Mutations at the interface of a nanobody and a peptidoglycan-binding protein

The starting nanobody covered one face of a helix in a peptidoglycan-binding membrane protein from Actinomycetes. This surface ran from an acidic patch across two alanines to a tryptophan. All structures and binding effects described here were computed, and none was measured.

Target sequence: MLRRGSEGAEVVELELRLTQVGLYSRKAAGHYDEGVEDAVAAYQWQRGVQVAEHGVYDLVTRERLESETSQP

Starting nanobody sequence: QVQLQESGGGLVQAGGSLRLSCTTSGFTDDPLYESWFRQAPGEEREFVGRIVGGGVFSRYADSVKGRFTISRDNAKNTFYLQMNSLKTEDTAVYYCAASNNSGLDDYWGQGTQVTVSS

Folding the sequences together gives this model.
Amino acid sequence: MLRRGSEGAEVVELELRLTQVGLYSRKAAGHYDEGVEDAVAAYQWQRGVQVAEHGVYDLVTRERLESETSQP
Amino acid sequence: QVQLQESGGGLVQAGGSLRLSCTTSGFTDDPLYESWFRQAPGEEREFVGRIVGGGVFSRYADSVKGRFTISRDNAKNTFYLQMNSLKTEDTAVYYCAASNNSGLDDYWGQGTQVTVSS
Repeated sequence: MLRRGSEGAEVVELELRLTQVGLYSRKAAGHYDEGVEDAVAAYQWQRGVQVAEHGVYDLVTRERLESETSQP
Repeated sequence: QVQLQESGGGLVQAGGSLRLSCTTSGFTDDPLYESWFRQAPGEEREFVGRIVGGGVFSRYADSVKGRFTISRDNAKNTFYLQMNSLKTEDTAVYYCAASNNSGLDDYWGQGTQVTVSS
């Protein structure tokens, strides 16, 4: 799973999918920073995703986000 | 029209506590992000803290962690900054900010002065 400090192509994909749902507007630089963490927490809250840690991109959160977004 | 207004600033002795309020109006839904920033004379505006989703997640600057807490009262359209164990270095104009989407800190208040004396 992805979390604060994660880097790479999976983070880029996350950033682009968060952009599609209107929760992220920065360039997708592939760094899971405070901005990505805040946006993941916001998504989890808005969708009512039950998570162990808000702001962590776990499997449940990924499945929900992928179900409503197009592969970038 | 979205408006934010800070209140509760003032003069307080070091070691003391102060509670700032930010009243919001004009949002169609509850704000997604609610944040506090501060600016001392001659310095850049500094992030203090943020809550997401009314508090399900929160993040604070290292300089205030453990001393400051942000909370929200949904019934009053108001969120707060509780400042404890104040230091002279906390002297600044404090600004509240709020957003209802991923555009962080889109709306700002006018600021309230906090002065911490030794």

In the binder's CDR1, L32 lay against target A42, W45 and Q46, and Y33 against D38 and A42. In CDR2, R50 and R59 formed salt bridges with target D38, while V52 covered target A41 and A42.

Variant 1. G53R replaced a CDR2 glycine whose backbone hydrogen-bonded to target W45. Predicted affinity decreased sharply, and the starting design remained the baseline. The complex could not be modelled reliably, so crowding by the long arginine is only a possible explanation.

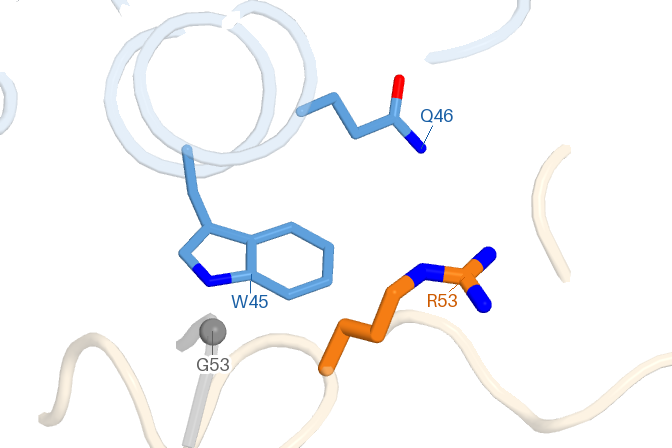
G53R near target W45 and Q46, with the old side chain in gray, the new one in orange and target residues in blue. Throughout, dashed lines are the polar contacts of just the one model drawn; the text counts only contacts that most of the models share.

Variant 2. Y33F, G53S, V56A and S102A spanned all three CDRs. Y33 had touched target D38 and A42, G53 had bonded to W45, V56 had rested on W45 and H54, and S102 had grazed G22, L23 and Y24. The combination was expected to hurt greatly and was dropped. F33 kept its packing, S53 lay against target W45, and A102 gained a backbone bond to L23, but A56 lost H54. Thinner packing around CDR2 may have been responsible, although no single mutation could be blamed.

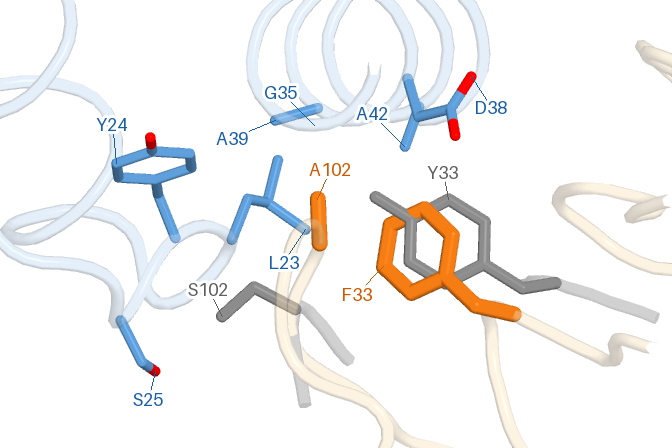
S102A and Y33F with target L23, Y24, S25, D38, A39 and A42.

Variant 3. F57R changed a CDR2 ring that packed against target E37, A41 and H54. This variant was predicted to bind far more weakly and was not kept. R57 formed salt bridges with target E37 and D38 but left H54. The charge pairs probably did not repay the lost ring packing and the cost of stripping water from charged groups.

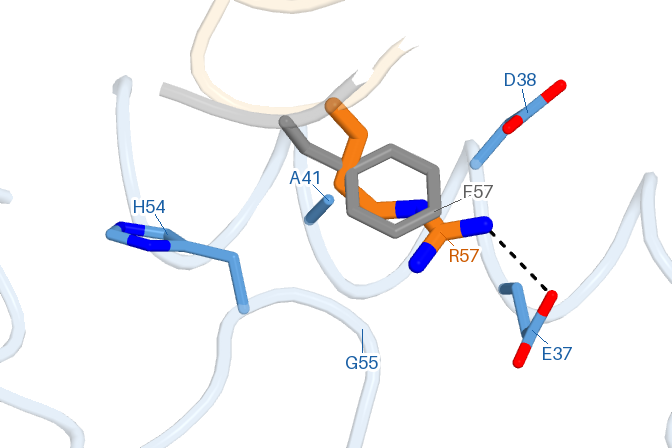
F57R beside target E37, D38, A41 and H54.

Variant 4. S102V altered the CDR3 serine that only brushed the target loop at G22, L23 and Y24. Predicted affinity increased, and this became the baseline. V102 made backbone-to-backbone hydrogen bonds with target L23 and S25 and packed against Y24, R26 and G35. Binder Y33 and N101 also gained bonds to the loop's backbone. The branched, nonpolar side chain likely seated CDR3 between the target's loop and helix.

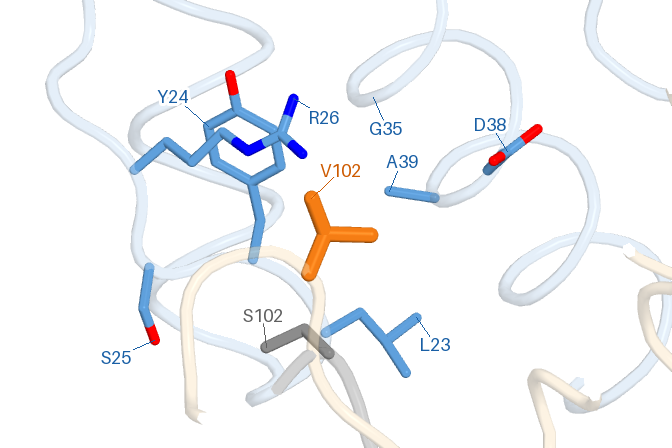
S102V among target L23, Y24, S25, R26 and G35.

Variant 5. N100I replaced a CDR3 asparagine in marginal contact with target G22 and L23. The mutation was expected to hurt and was discarded. I100 was just as peripheral, so the contacts did not explain the result.

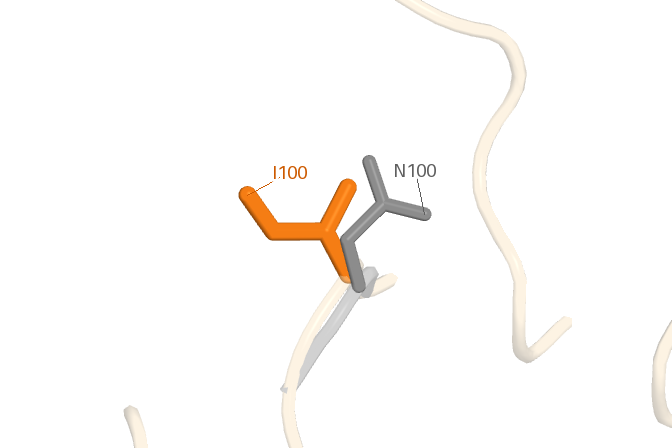
N100I, with no target residue near enough to be drawn.

Variant 6. V102A shortened the valine that bonded to target L23 and S25 and touched Y24, R26 and G35. Weaker binding was predicted, so valine stayed. A102 bonded to the backbone of target G22 instead and no longer reached R26 or G35, while binder Y33 and N101 each lost a bond to the loop. Valine's bulk appeared to hold CDR3 in register.

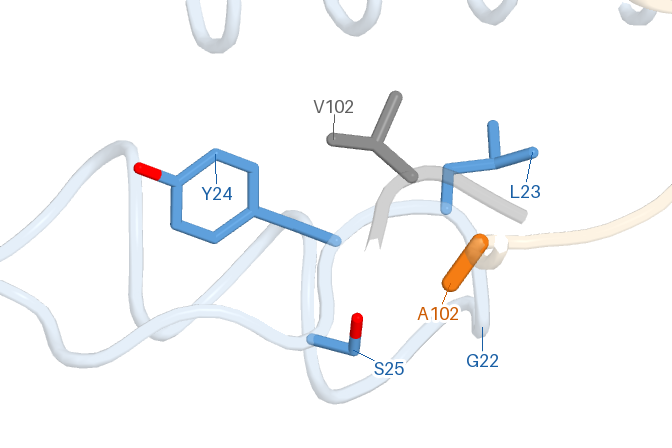
V102A with target G22, L23, Y24 and S25, the old binder overlaid on the new pose.

Variant 7. L32F, F57H, N101Y and G103D were made together. L32 had touched target A42 and W45, and F57 had covered E37, A41 and H54. In CDR3, N101 had hydrogen-bonded to target G22 and S25, and G103 had skimmed S25 and R26. Predicted affinity fell steeply, and the baseline stood. F32 packed more widely and H57 bonded to target D38 but lost H54. Y101 made no hydrogen bonds, and D103 had no lasting contact. The losses plausibly outweighed the gains.

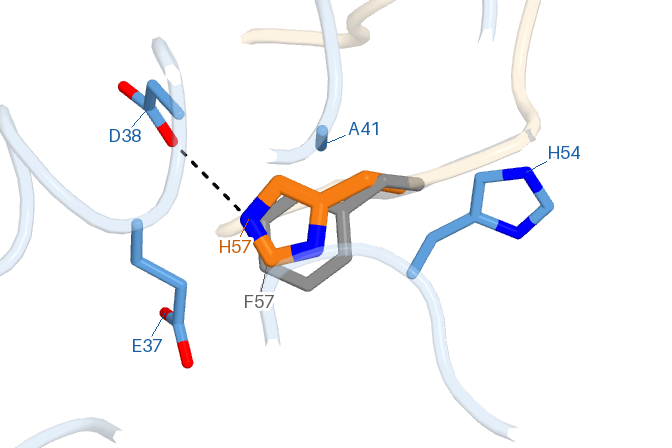
F57H beside target E37, D38, A41 and H54.

Variant 8. N101Y alone replaced the asparagine that bonded to target G22 and S25 and lay along L23 and Y24. It was predicted to bind much more weakly and was rejected. Y101 rested on target L23 and S25 without those bonds, and binder L104 lost contact with S25. The loop seemed to need a short polar partner here, and this mutation may explain much of the decline in variant 7.

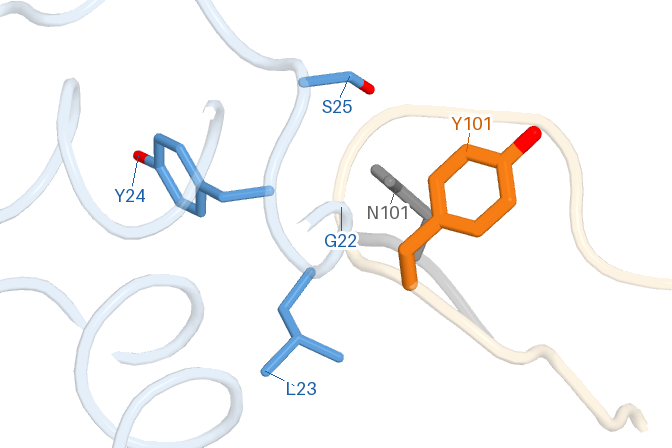
N101Y against target G22, L23, Y24 and S25.

Variant 9. This variant combined L32I, F57M, R59S and G103A. L32 had contacted target A42 and W45, F57 had covered E37, A41 and H54, and G103 had grazed S25 and R26. R59 had bonded to target E34 and paired with E37 and D38, close to the like-charged R4. The set was expected to hurt substantially and was not retained. I32 traded target W45 for Q46, M57 kept the ring's partners, and A103 stayed marginal. S59 bonded only to target E34, and binder V102 lost its backbone bonds. Losing these and the salt bridges probably mattered, but the effects were not separated.

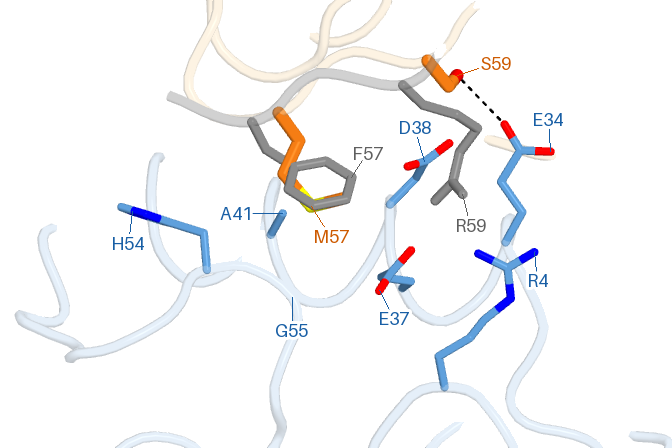
F57M and R59S with target R4, E34, E37, D38, A41 and H54.

Variant 10. G53Y placed a ring at the CDR2 glycine, which in this baseline only lightly touched target W45. A large decrease in affinity was predicted, and glycine was kept. Y53 packed against W45, but binder L32 lost target A42 and binder V52 lost A41. A side chain here may wedge the binder off the helix or strain a turn suited to glycine.

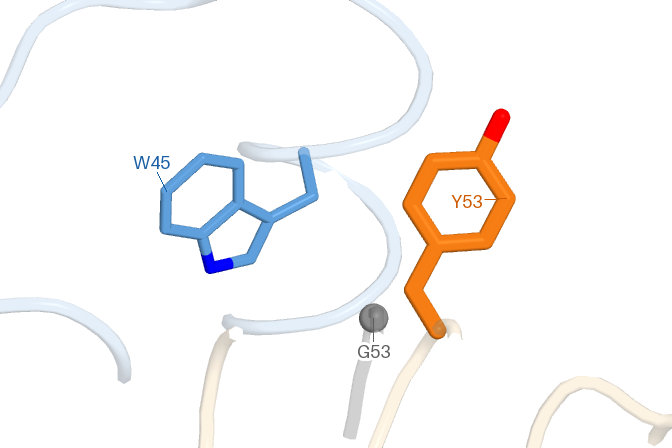
G53Y next to target W45.

Variant 11. Y33P removed the CDR1 tyrosine that bonded to the backbone of target L23 and covered D38, A39 and A42. Far weaker binding was predicted, leaving the baseline unchanged. P33 made no persistent contact, and binder N101 lost its bond to the backbone of target S25. Proline was probably too short to reach the helix and may also have distorted CDR1.

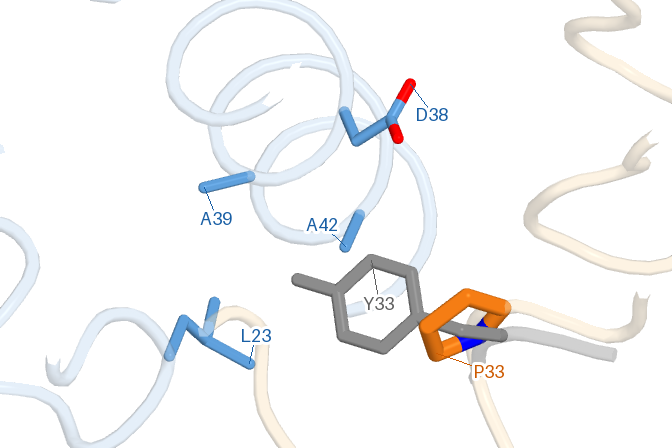
Y33P with target L23, D38, A39 and A42.

Variant 12. V52I in CDR2 accompanied N101D, G103N and L104G in CDR3. V52 had packed against target D38, A41 and A42, and N101 had bonded to G22 and S25. G103 had brushed target S25 and R26, and L104 had leaned on S25. Predicted affinity decreased, and the set was dropped. I52 kept the same partners and N103 gained a backbone bond to target S25, but D101 and G104 largely disengaged. A looser hold on the loop was the likely cause, with no single mutation isolated.

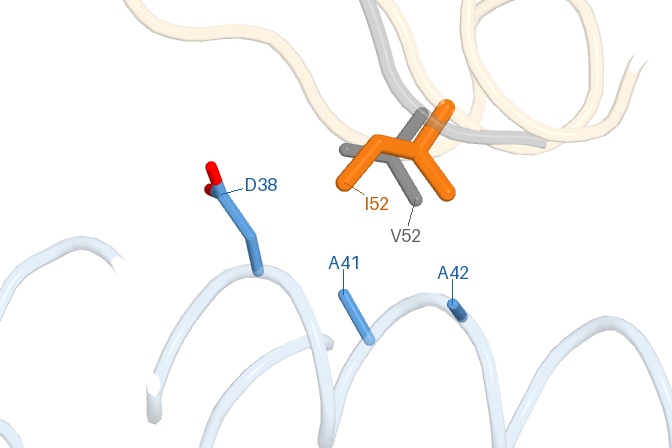
V52I over target D38, A41 and A42.

Variant 13. N100F put an aromatic ring at the CDR3 position that scarcely reached target G22 and L23. Predicted affinity was essentially unchanged, and the baseline was retained. F100 remained at the fringe, where its ring apparently found little to cover.

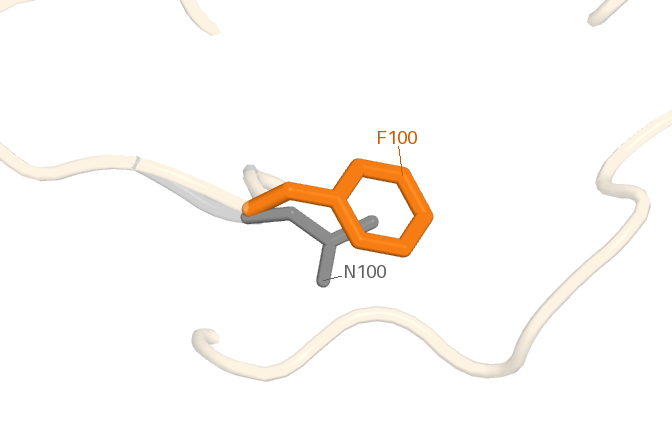
N100F, with no target residue within drawing distance.

Variant 14. V56W enlarged a CDR2 valine that touched target W45 and H54. The variant was predicted to bind more tightly and became the baseline. W56 kept both contacts, extended to target A41 and Q44, and bonded through its backbone to H54. The broad indole probably buried more of this end of the helix, outweighing the bonds that binder R59 lost to target E34 and E37.

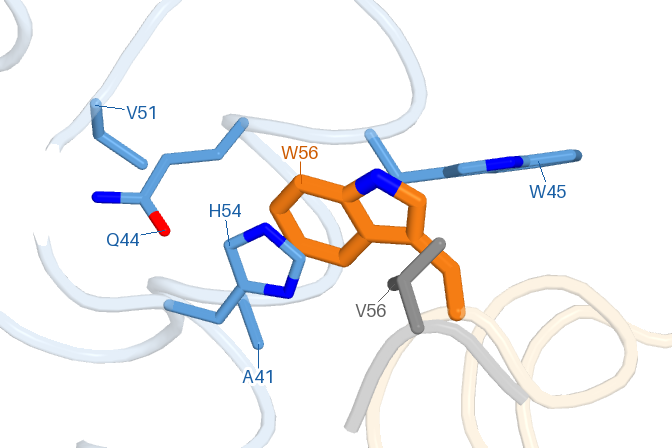
V56W among target A41, Q44, W45 and H54.

Variant 15. Y33F, F57Y, N101D and L104R were introduced together. Y33 had bonded to target L23 and covered D38 and A42, and F57 had touched E37, A41 and H54. N101 had bonded to target G22 and S25, and L104 had rested on S25. The combination was expected to help and was carried forward. Y57 kept the ring packing and added hydrogen bonds to target E37 and D38. F33 lost the L23 bond, D101 still bonded to S25, and R104 made little contact. The new hydroxyl at 57 was a plausible contributor, but it was not tested alone.

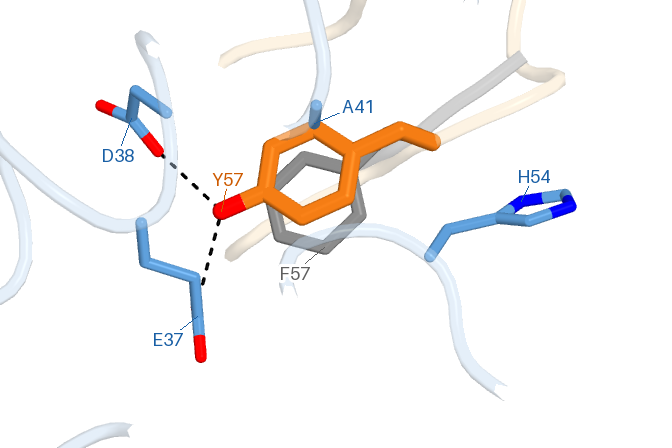
F57Y beside target E37, D38, A41 and H54.

Variant 16. W56V reverted the tryptophan that covered target A41, Q44, W45 and H54 and hydrogen-bonded to H54. Predicted affinity decreased, so tryptophan stayed. V56 reached only target W45 and H54, without hydrogen bonds, supporting the inference that the larger side chain contributed in both backgrounds.

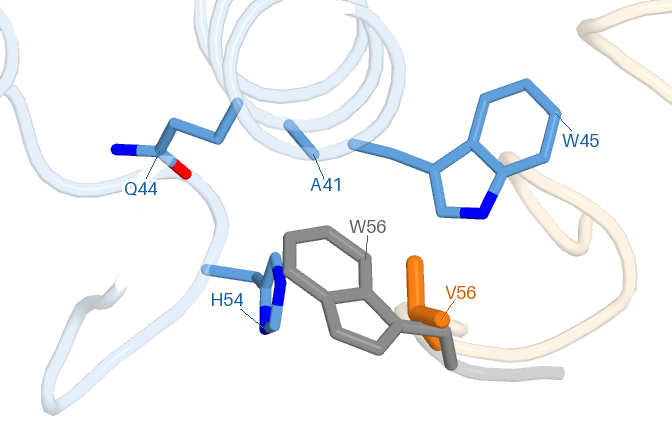
W56V with target A41, Q44, W45 and H54.

The best design was variant 15, which carried Y33F, V56W, F57Y, N101D, S102V and L104R and was predicted to bind far more tightly than the starting nanobody.

Final nanobody sequence: QVQLQESGGGLVQAGGSLRLSCTTSGFTDDPLFESWFRQAPGEEREFVGRIVGGGWYSRYADSVKGRFTISRDNAKNTFYLQMNSLKTEDTAVYYCAASNDVGRDDYWGQGTQVTVSS

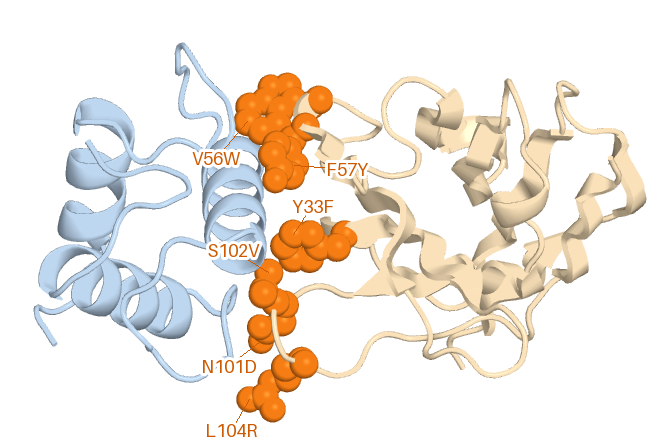
The whole final complex, with the target in pale blue, the binder in pale orange and side chains that differ from the start as orange spheres.

The predictions favored a binder that covered the target helix and also held the G22 to R26 loop. The clearest gains came from tryptophan at binder position 56, against target W45 and H54, and valine at 102, between loop and helix. Aromatic rings were favored at binder positions 33 and 57, and the best design kept R50 and R59 paired with target D38. Position 101 suited a short hydrogen-bonding side chain facing target S25, although aspartate engaged it in only one of two combinations.

The predictions argued against replacing binder G53, shrinking 56 or 102, or placing proline at 33, arginine at 57 or tyrosine at 101. Hydrophobic side chains at 100 brought no gain. Overall, they favored close packing supported by polar bonds over new salt bridges made at the expense of that packing.